Design review of a nanobody against an Anaerovibrio Rho guanine nucleotide exchange factor

The starting design is a 113-residue nanobody (VHH) that the model cannot place on the target with any confidence. The target is a Rho guanine nucleotide exchange factor from Anaerovibrio, or possibly one domain of it. Nothing here is measured, and all structures and effects on binding are computed predictions.

Target sequence: MYKVKVVTSGFQKDLKGKREKVAHLAEGQYHFRNNKHYVKYNDSDLDKENVIATTIKTDGGKLTIFRRGAVDTEMIFLHGEMTHTSYHTPYGPMELEINTRQLEINMDEVGGQGEIDLFYDLAVNGSPVGEYELHIKISNAGK

Starting nanobody: QVQLQESGGGLVQPGGSLRLSCAASGTTSGGAFMGWYRQAPGKERELVASIFIDGSKKYAESVEGRFTISRDNVKNTLYLQMNSLKPEDTAMYYCRDRVSNSWGQGTQVTVSS

In silico complex, binder last:
């Protein structure tokens, strides 16, 4: 178990194809267990009242991202594959279709370090909503 | 079928704050894919902030650190907290649901002394 810094940056194309960059830095914890990498960290609003607990889980080929907040989500990514997820939300049932165009996972089993690069398309209840990039960098913060 | 109604705009002095609300009603799968846009006179509509179902938030560079997007999933309401307002933030602000490609009618924000 290591304390880590988690840097995430995301890109999303709008209707005009313009990429909008977002970056986020968090402190979290890294675990390696049963041949899987786990990274856990929290996001919060500026006022600290809306905490979203995030767990990144991967075996090096499959990436699963869990988020726990006002809406719990689970997104599953497999390079070159389409995955489907359904769950209940305050907005009713939601069907996610995730087309993983590219997934690269480079995790250091010993050091609590790694890099994940992900490119995917998302559709919700059959309606395309966009193309997304997610880049995650994990570095040892000591201890 | 999605209806979006913005509120909370008004006249405020530079350095002031406002909180915009967007009430969504009707059938939406898209409370998770909503955002705030703005349009100043003579300019194109631009993204201000958006939120994704996994909790990811995106901000235009010009508002980062000053504006905060948030969502109340129980009330199906999207918020934009705007702090340290500047005259260049003067615009009509619109709520959008990306899944249905629905827009609200907008709420005017005017930052002037």

Residues are numbered sequentially along each chain, without an antibody numbering scheme. Each round mutates the working design, the best nanobody so far, and is judged against it.

Round 1 makes R98Q in CDR3, which is expected to hurt. The mutation removes a positive charge, but neither version has a reliable pose, so contacts cannot explain the result. R98 stays.

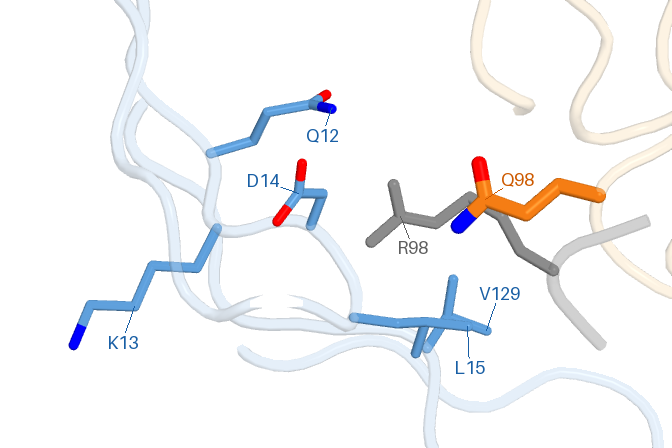
R98Q near target Q12, K13, D14 and V129, with the old side chain gray, the new one orange and target residues blue. These views use one predicted model apiece and draw its polar contacts as dashes; the text follows the consensus of the predictions, so the two can differ.

In round 2, I53K in CDR2 is predicted to weaken binding. A branched hydrophobic side chain becomes long and charged. The placement remains uncertain, leaving no structural explanation, and I53 is retained.

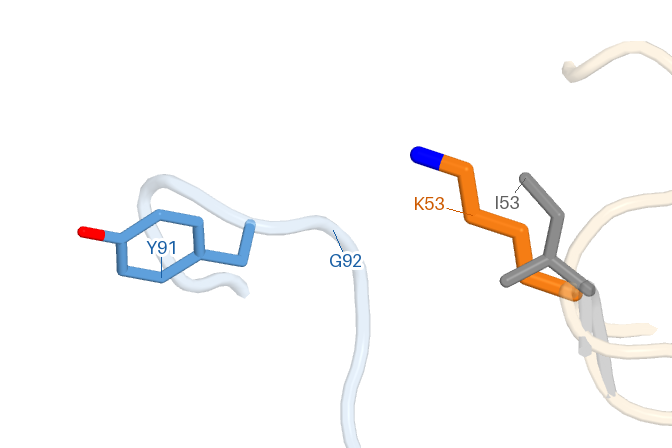
I53K near target Y91 and G92, with the old binder laid onto the new pose.

Round 3 combines A32I+G55R+R96D, one mutation in each CDR, and the set is expected to hurt. It adds bulk at 32, replaces a flexible glycine at 55 and reverses the charge at 96. There is still no dependable pose, and no single mutation can be blamed. All three are dropped.

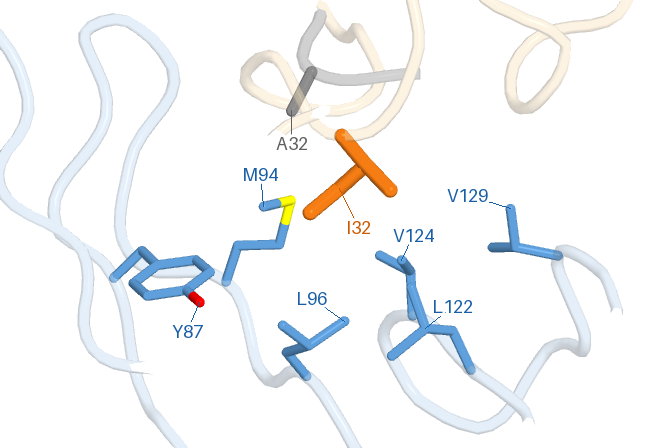
A32I with target Y87, M94, L96, L122, V124 and V129.

K58I in CDR2, round 4, is predicted to strengthen binding. The nanobody now has a credible pose, with I58 resting against target V22. A hydrophobic side chain probably suits that valine better than a charged lysine does. This becomes the working design.

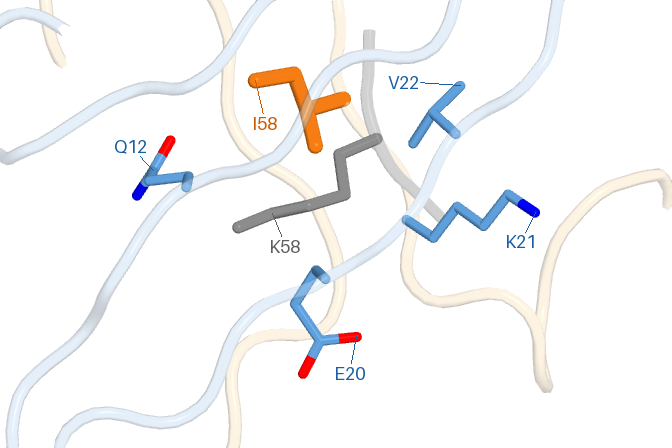
K58I with target Q12, E20, K21 and V22.

Round 5 tries Y59N in CDR2, with no appreciable change expected. Tyrosine and asparagine both only graze target K21 and V22, so the ring appears to contribute little. Binder F52 loses contact with target Y132 at no evident cost. Y59 stays.

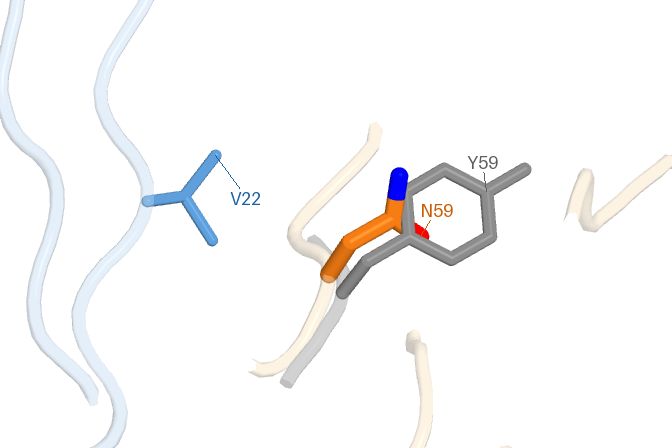
Y59N beside target V22.

Round 6 brings S56A+K57R+I58Y, all in CDR2, and is predicted to strengthen binding greatly. A56 lies against target R67, which serine only brushed. Position 57 trades a salt bridge with target D45 for a hydrogen bond to the backbone of target N50. Y58 keeps the contact with target V22 and extends to H24 and L134, a patch that plausibly suits a broad ring.

The pose also shifts. Binder F33 leaves target L122 and V124 for Y132, and binder A32 leaves target M94. Binder F52 meets target Y120, while binder E44 forms a salt bridge with target K18. The credit belongs to the three mutations together, and all are carried forward.

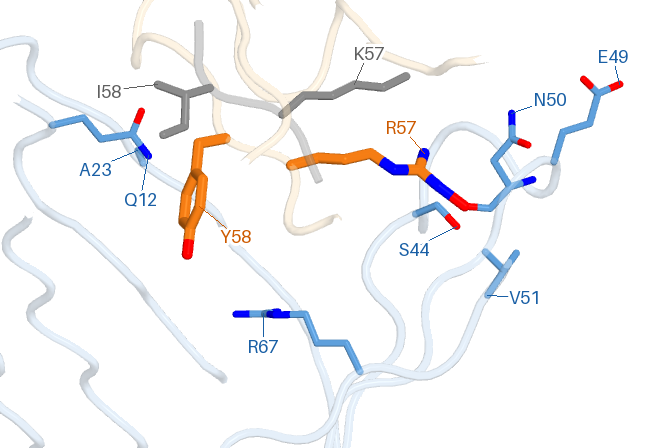
I58Y and K57R with target Q12, A23, S44, N50 and R67.

With Y59F in round 7, predicted binding is about the same. Either residue makes a backbone-to-backbone hydrogen bond with target A23, which has no need of the tyrosine hydroxyl. New contacts from binder R57 to target I52 and from binder S70 to target D45 bring no clear gain. The working design is unchanged.

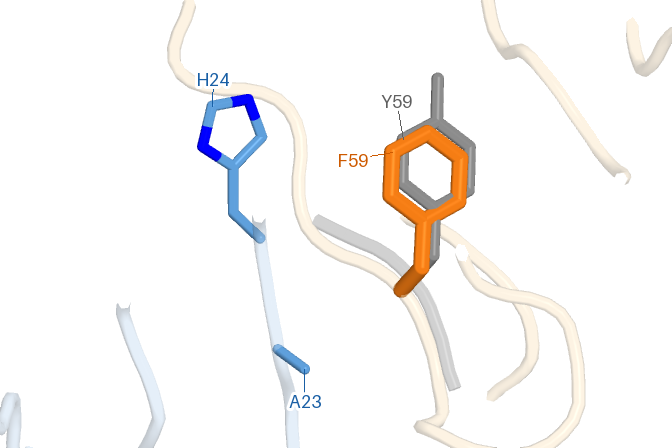
Y59F with target A23 and H24.

Round 8 makes S50G in CDR2 and is expected to hurt badly. The serine hydrogen-bonds to target Q12, and with glycine the model can no longer place the nanobody reliably. Losing that bond is a likely cause, though a more flexible backbone may contribute. S50 is kept.

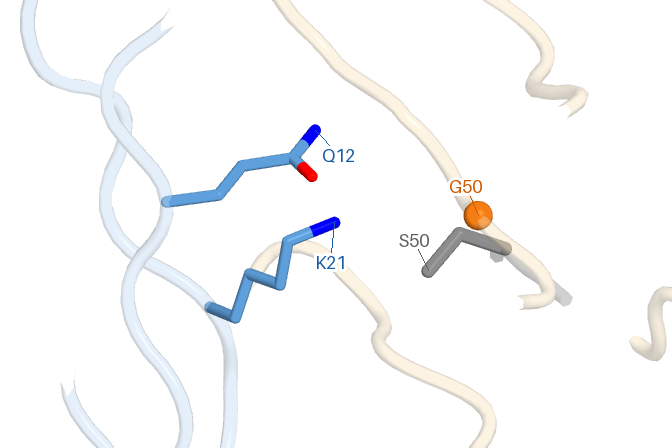
S50G with target Q12 and K21.

Y58D, in round 9, is predicted to weaken binding sharply. Aspartate gives up the tyrosine's contacts with target V22, H24 and L134 and touches K21 instead. As the pose shifts, binder F33 slides from target Y132 back to L122 and V124. Binder Y37 gains a hydrogen bond to target D14, but binder E44 and L47 lose target K18 and E20, respectively. A short, charged side chain seems unable to cover the largely hydrophobic patch, and Y58 remains.

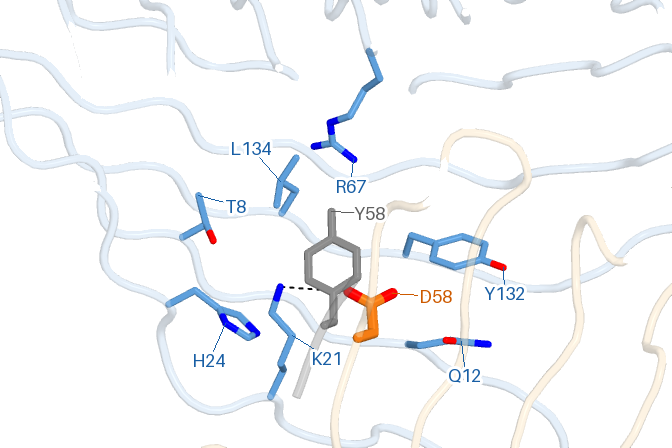
Y58D with target T8, K21, H24, Y132 and L134.

Round 10 tests D54E in CDR2, and it is expected to hurt a great deal. Aspartate forms a salt bridge with target R67, lies against T73 and M75, and hydrogen-bonds to T73 through its own backbone. Glutamate still touches R67 but loses the rest, including the salt bridge. The pose moves, pulling binder I53 from target L122 and V124 toward T73. Since the charge is the same, the extra length is the likely problem. D54 stays.

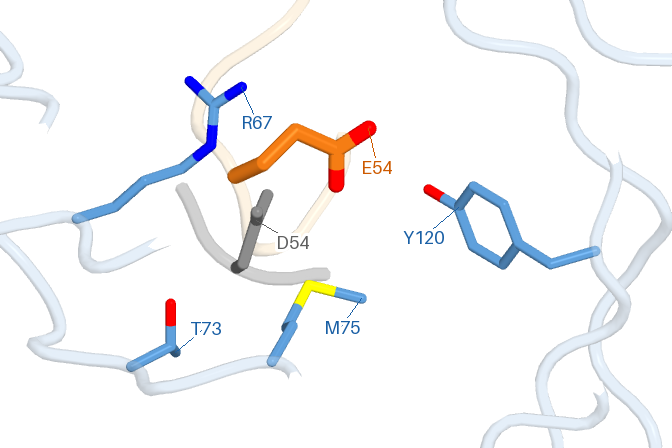
D54E with target R67, T73, M75 and Y120.

In round 11, F33W in CDR1 is predicted to strengthen binding. Tryptophan keeps the phenylalanine's contacts with target V129 and Y132, reaches Q12 and G130, and hydrogen-bonds to Y132. The larger ring, which carries an NH donor, appears to fit this partly polar surface better. Elsewhere, binder Y37 gains a hydrogen bond to target E20, binder F52 exchanges target Y120 and Y132 for L96, and binder I53 leaves target L122. W33 joins the working design.

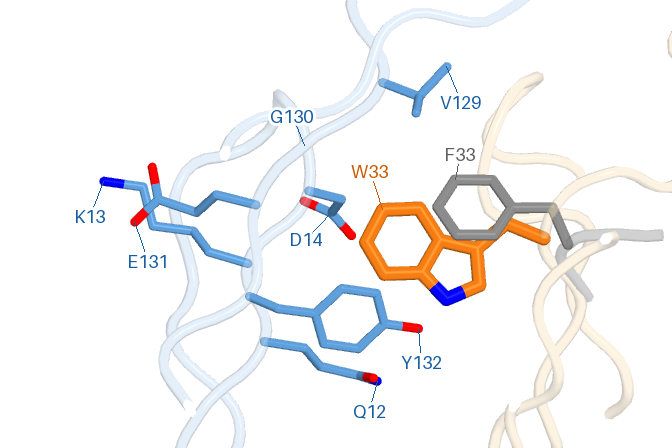
F33W with target Q12, V129, G130 and Y132.

S29Y in CDR1, round 12, is expected to hurt severely. Serine only skims target M94, whereas tyrosine settles against target V124 and N125. However, binder W33 loses its hydrogen bond to target Y132, and binder I53 loses target Y87 and T89. The added bulk may unseat neighbors whose contacts are worth more than the new ones. S29 is retained.

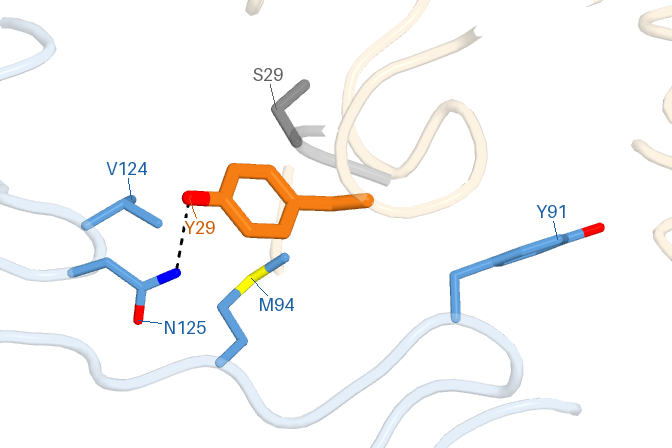
S29Y with target Y91, M94, V124 and N125.

Round 13 makes Y58S, which is predicted to weaken binding greatly. The tyrosine by now spans target T8, V22, H24, Y132 and L134, and serine reaches only V22. Binder W33 also loses target G130 and its hydrogen bond to Y132. Because a neutral small residue fares poorly, as aspartate does, the missing ring probably matters beyond any effect of charge. Y58 stays.

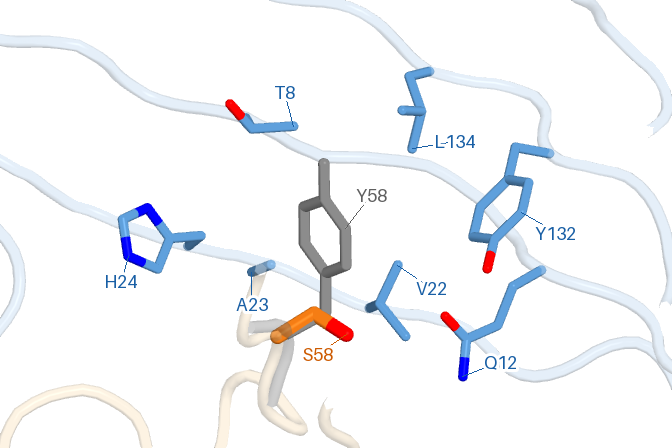
Y58S with target T8, V22, H24, Y132 and L134.

For R96Y in CDR3, round 14, a large weakening of binding is predicted. Arginine makes a salt bridge with target D14, while tyrosine finds no lasting contact. The pose shifts, with binder W33 leaving target G130 and Y132 and binder Y37 losing its hydrogen bond to target E20. New contacts from binder I53 to target V71 and M94 do not compensate. The salt bridge may help hold this side of the interface, and R96 is kept.

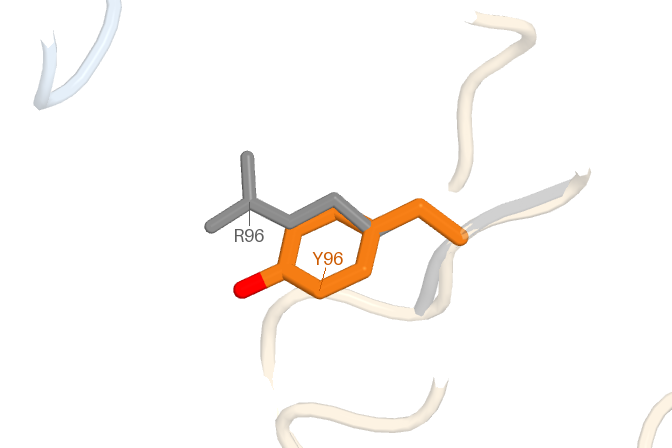
R96Y with the old binder laid onto the new pose and no target residue close enough to draw.

Round 15 tries I53L, which is expected to make little difference. Isoleucine lies against target Y87, T89 and L96, and leucine against Y87 and M94. This mostly hydrophobic surface seems to accept either shape. The working design keeps I53.

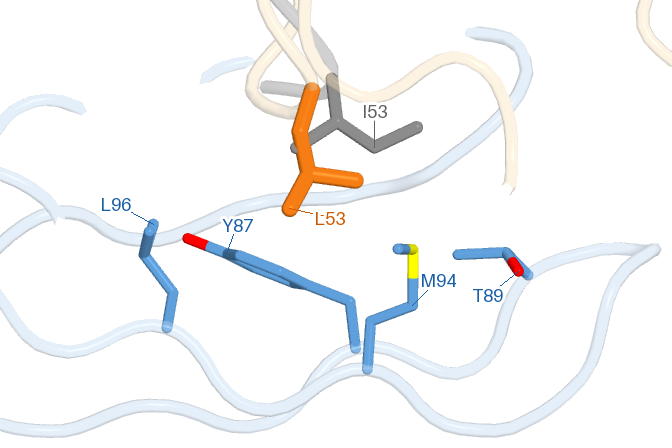
I53L with target Y87, T89, M94 and L96.

Round 16 repeats Y59F, now with W33 present, and predicted binding is essentially unchanged. The backbone hydrogen bond with target A23 persists, again suggesting that the hydroxyl is dispensable. Y59 remains.

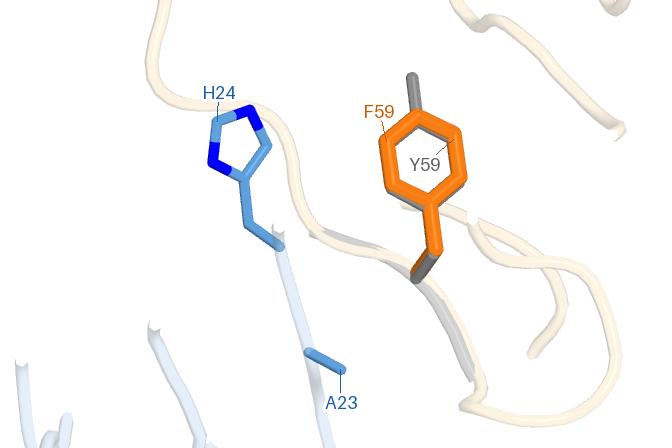
Y59F beside target A23 and H24.

R96L, in round 17, is expected to hurt. Leucine cannot replace the salt bridge with target D14 and has no steady partner of its own. Binder R98 loses contact with target Q12, while binder E61 gains one with target K21. Both leucine and tyrosine lack the positive charge, which points to the salt bridge as the shared loss. R96 stays.

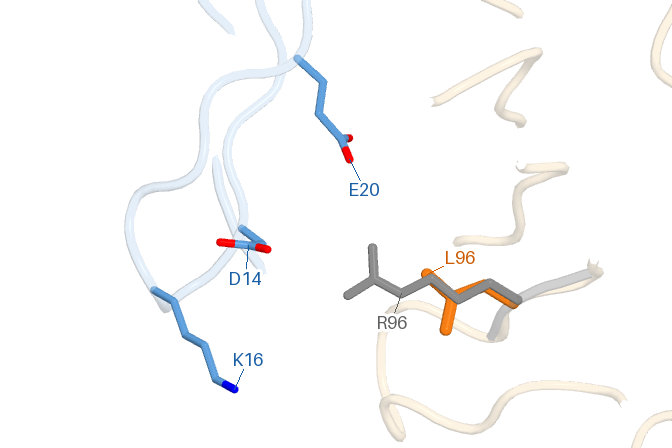
R96L with target D14, K16 and E20.

The best design overall comes from round 11 and differs from the start by F33W+S56A+K57R+K58Y. It has a confidently modelled interface and is predicted to bind far more strongly than the starting nanobody.

Final nanobody: QVQLQESGGGLVQPGGSLRLSCAASGTTSGGAWMGWYRQAPGKERELVASIFIDGARYYAESVEGRFTISRDNVKNTLYLQMNSLKPEDTAMYYCRDRVSNSWGQGTQVTVSS

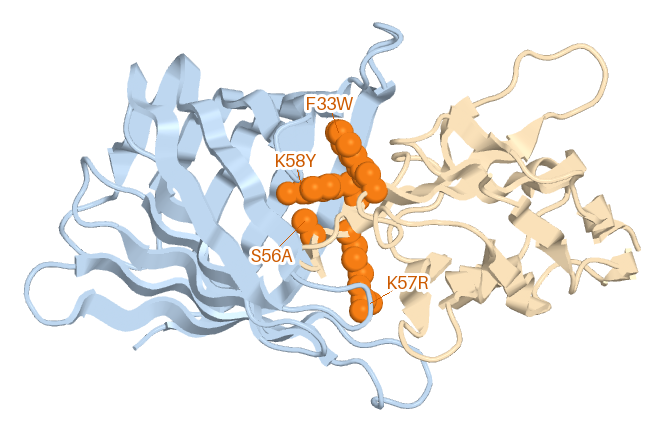
The whole final complex, with the target pale blue, the binder pale orange and side chains that differ from the start as orange spheres.

The predictions favor a binder that covers the target's strands with large aromatic side chains. Tyrosine at binder position 58 spans target T8, V22, H24, Y132 and L134, and tryptophan at 33 covers target Q12, V129, G130 and Y132. Binder F52 and I53 add hydrophobic contact across target Y87, T89, L96, L122 and V124, with leucine about as good at 53.

The favored polar anchors are serine at binder position 50 for target Q12, a short aspartate at 54 for target R67, and arginine at 96 for target D14. Binder Y37 and R98 both engage target E20 in the final model, and binder E61 pairs with target K21, although these interactions are not tested individually. Position 59 binds target A23 through its backbone and appears tolerant of side-chain changes.

The predictions argue against small or charged residues at binder position 58, glycine at 50, the longer glutamate at 54, lysine at 53, a bulky tyrosine at 29, and removing the positive charge at 96 or 98.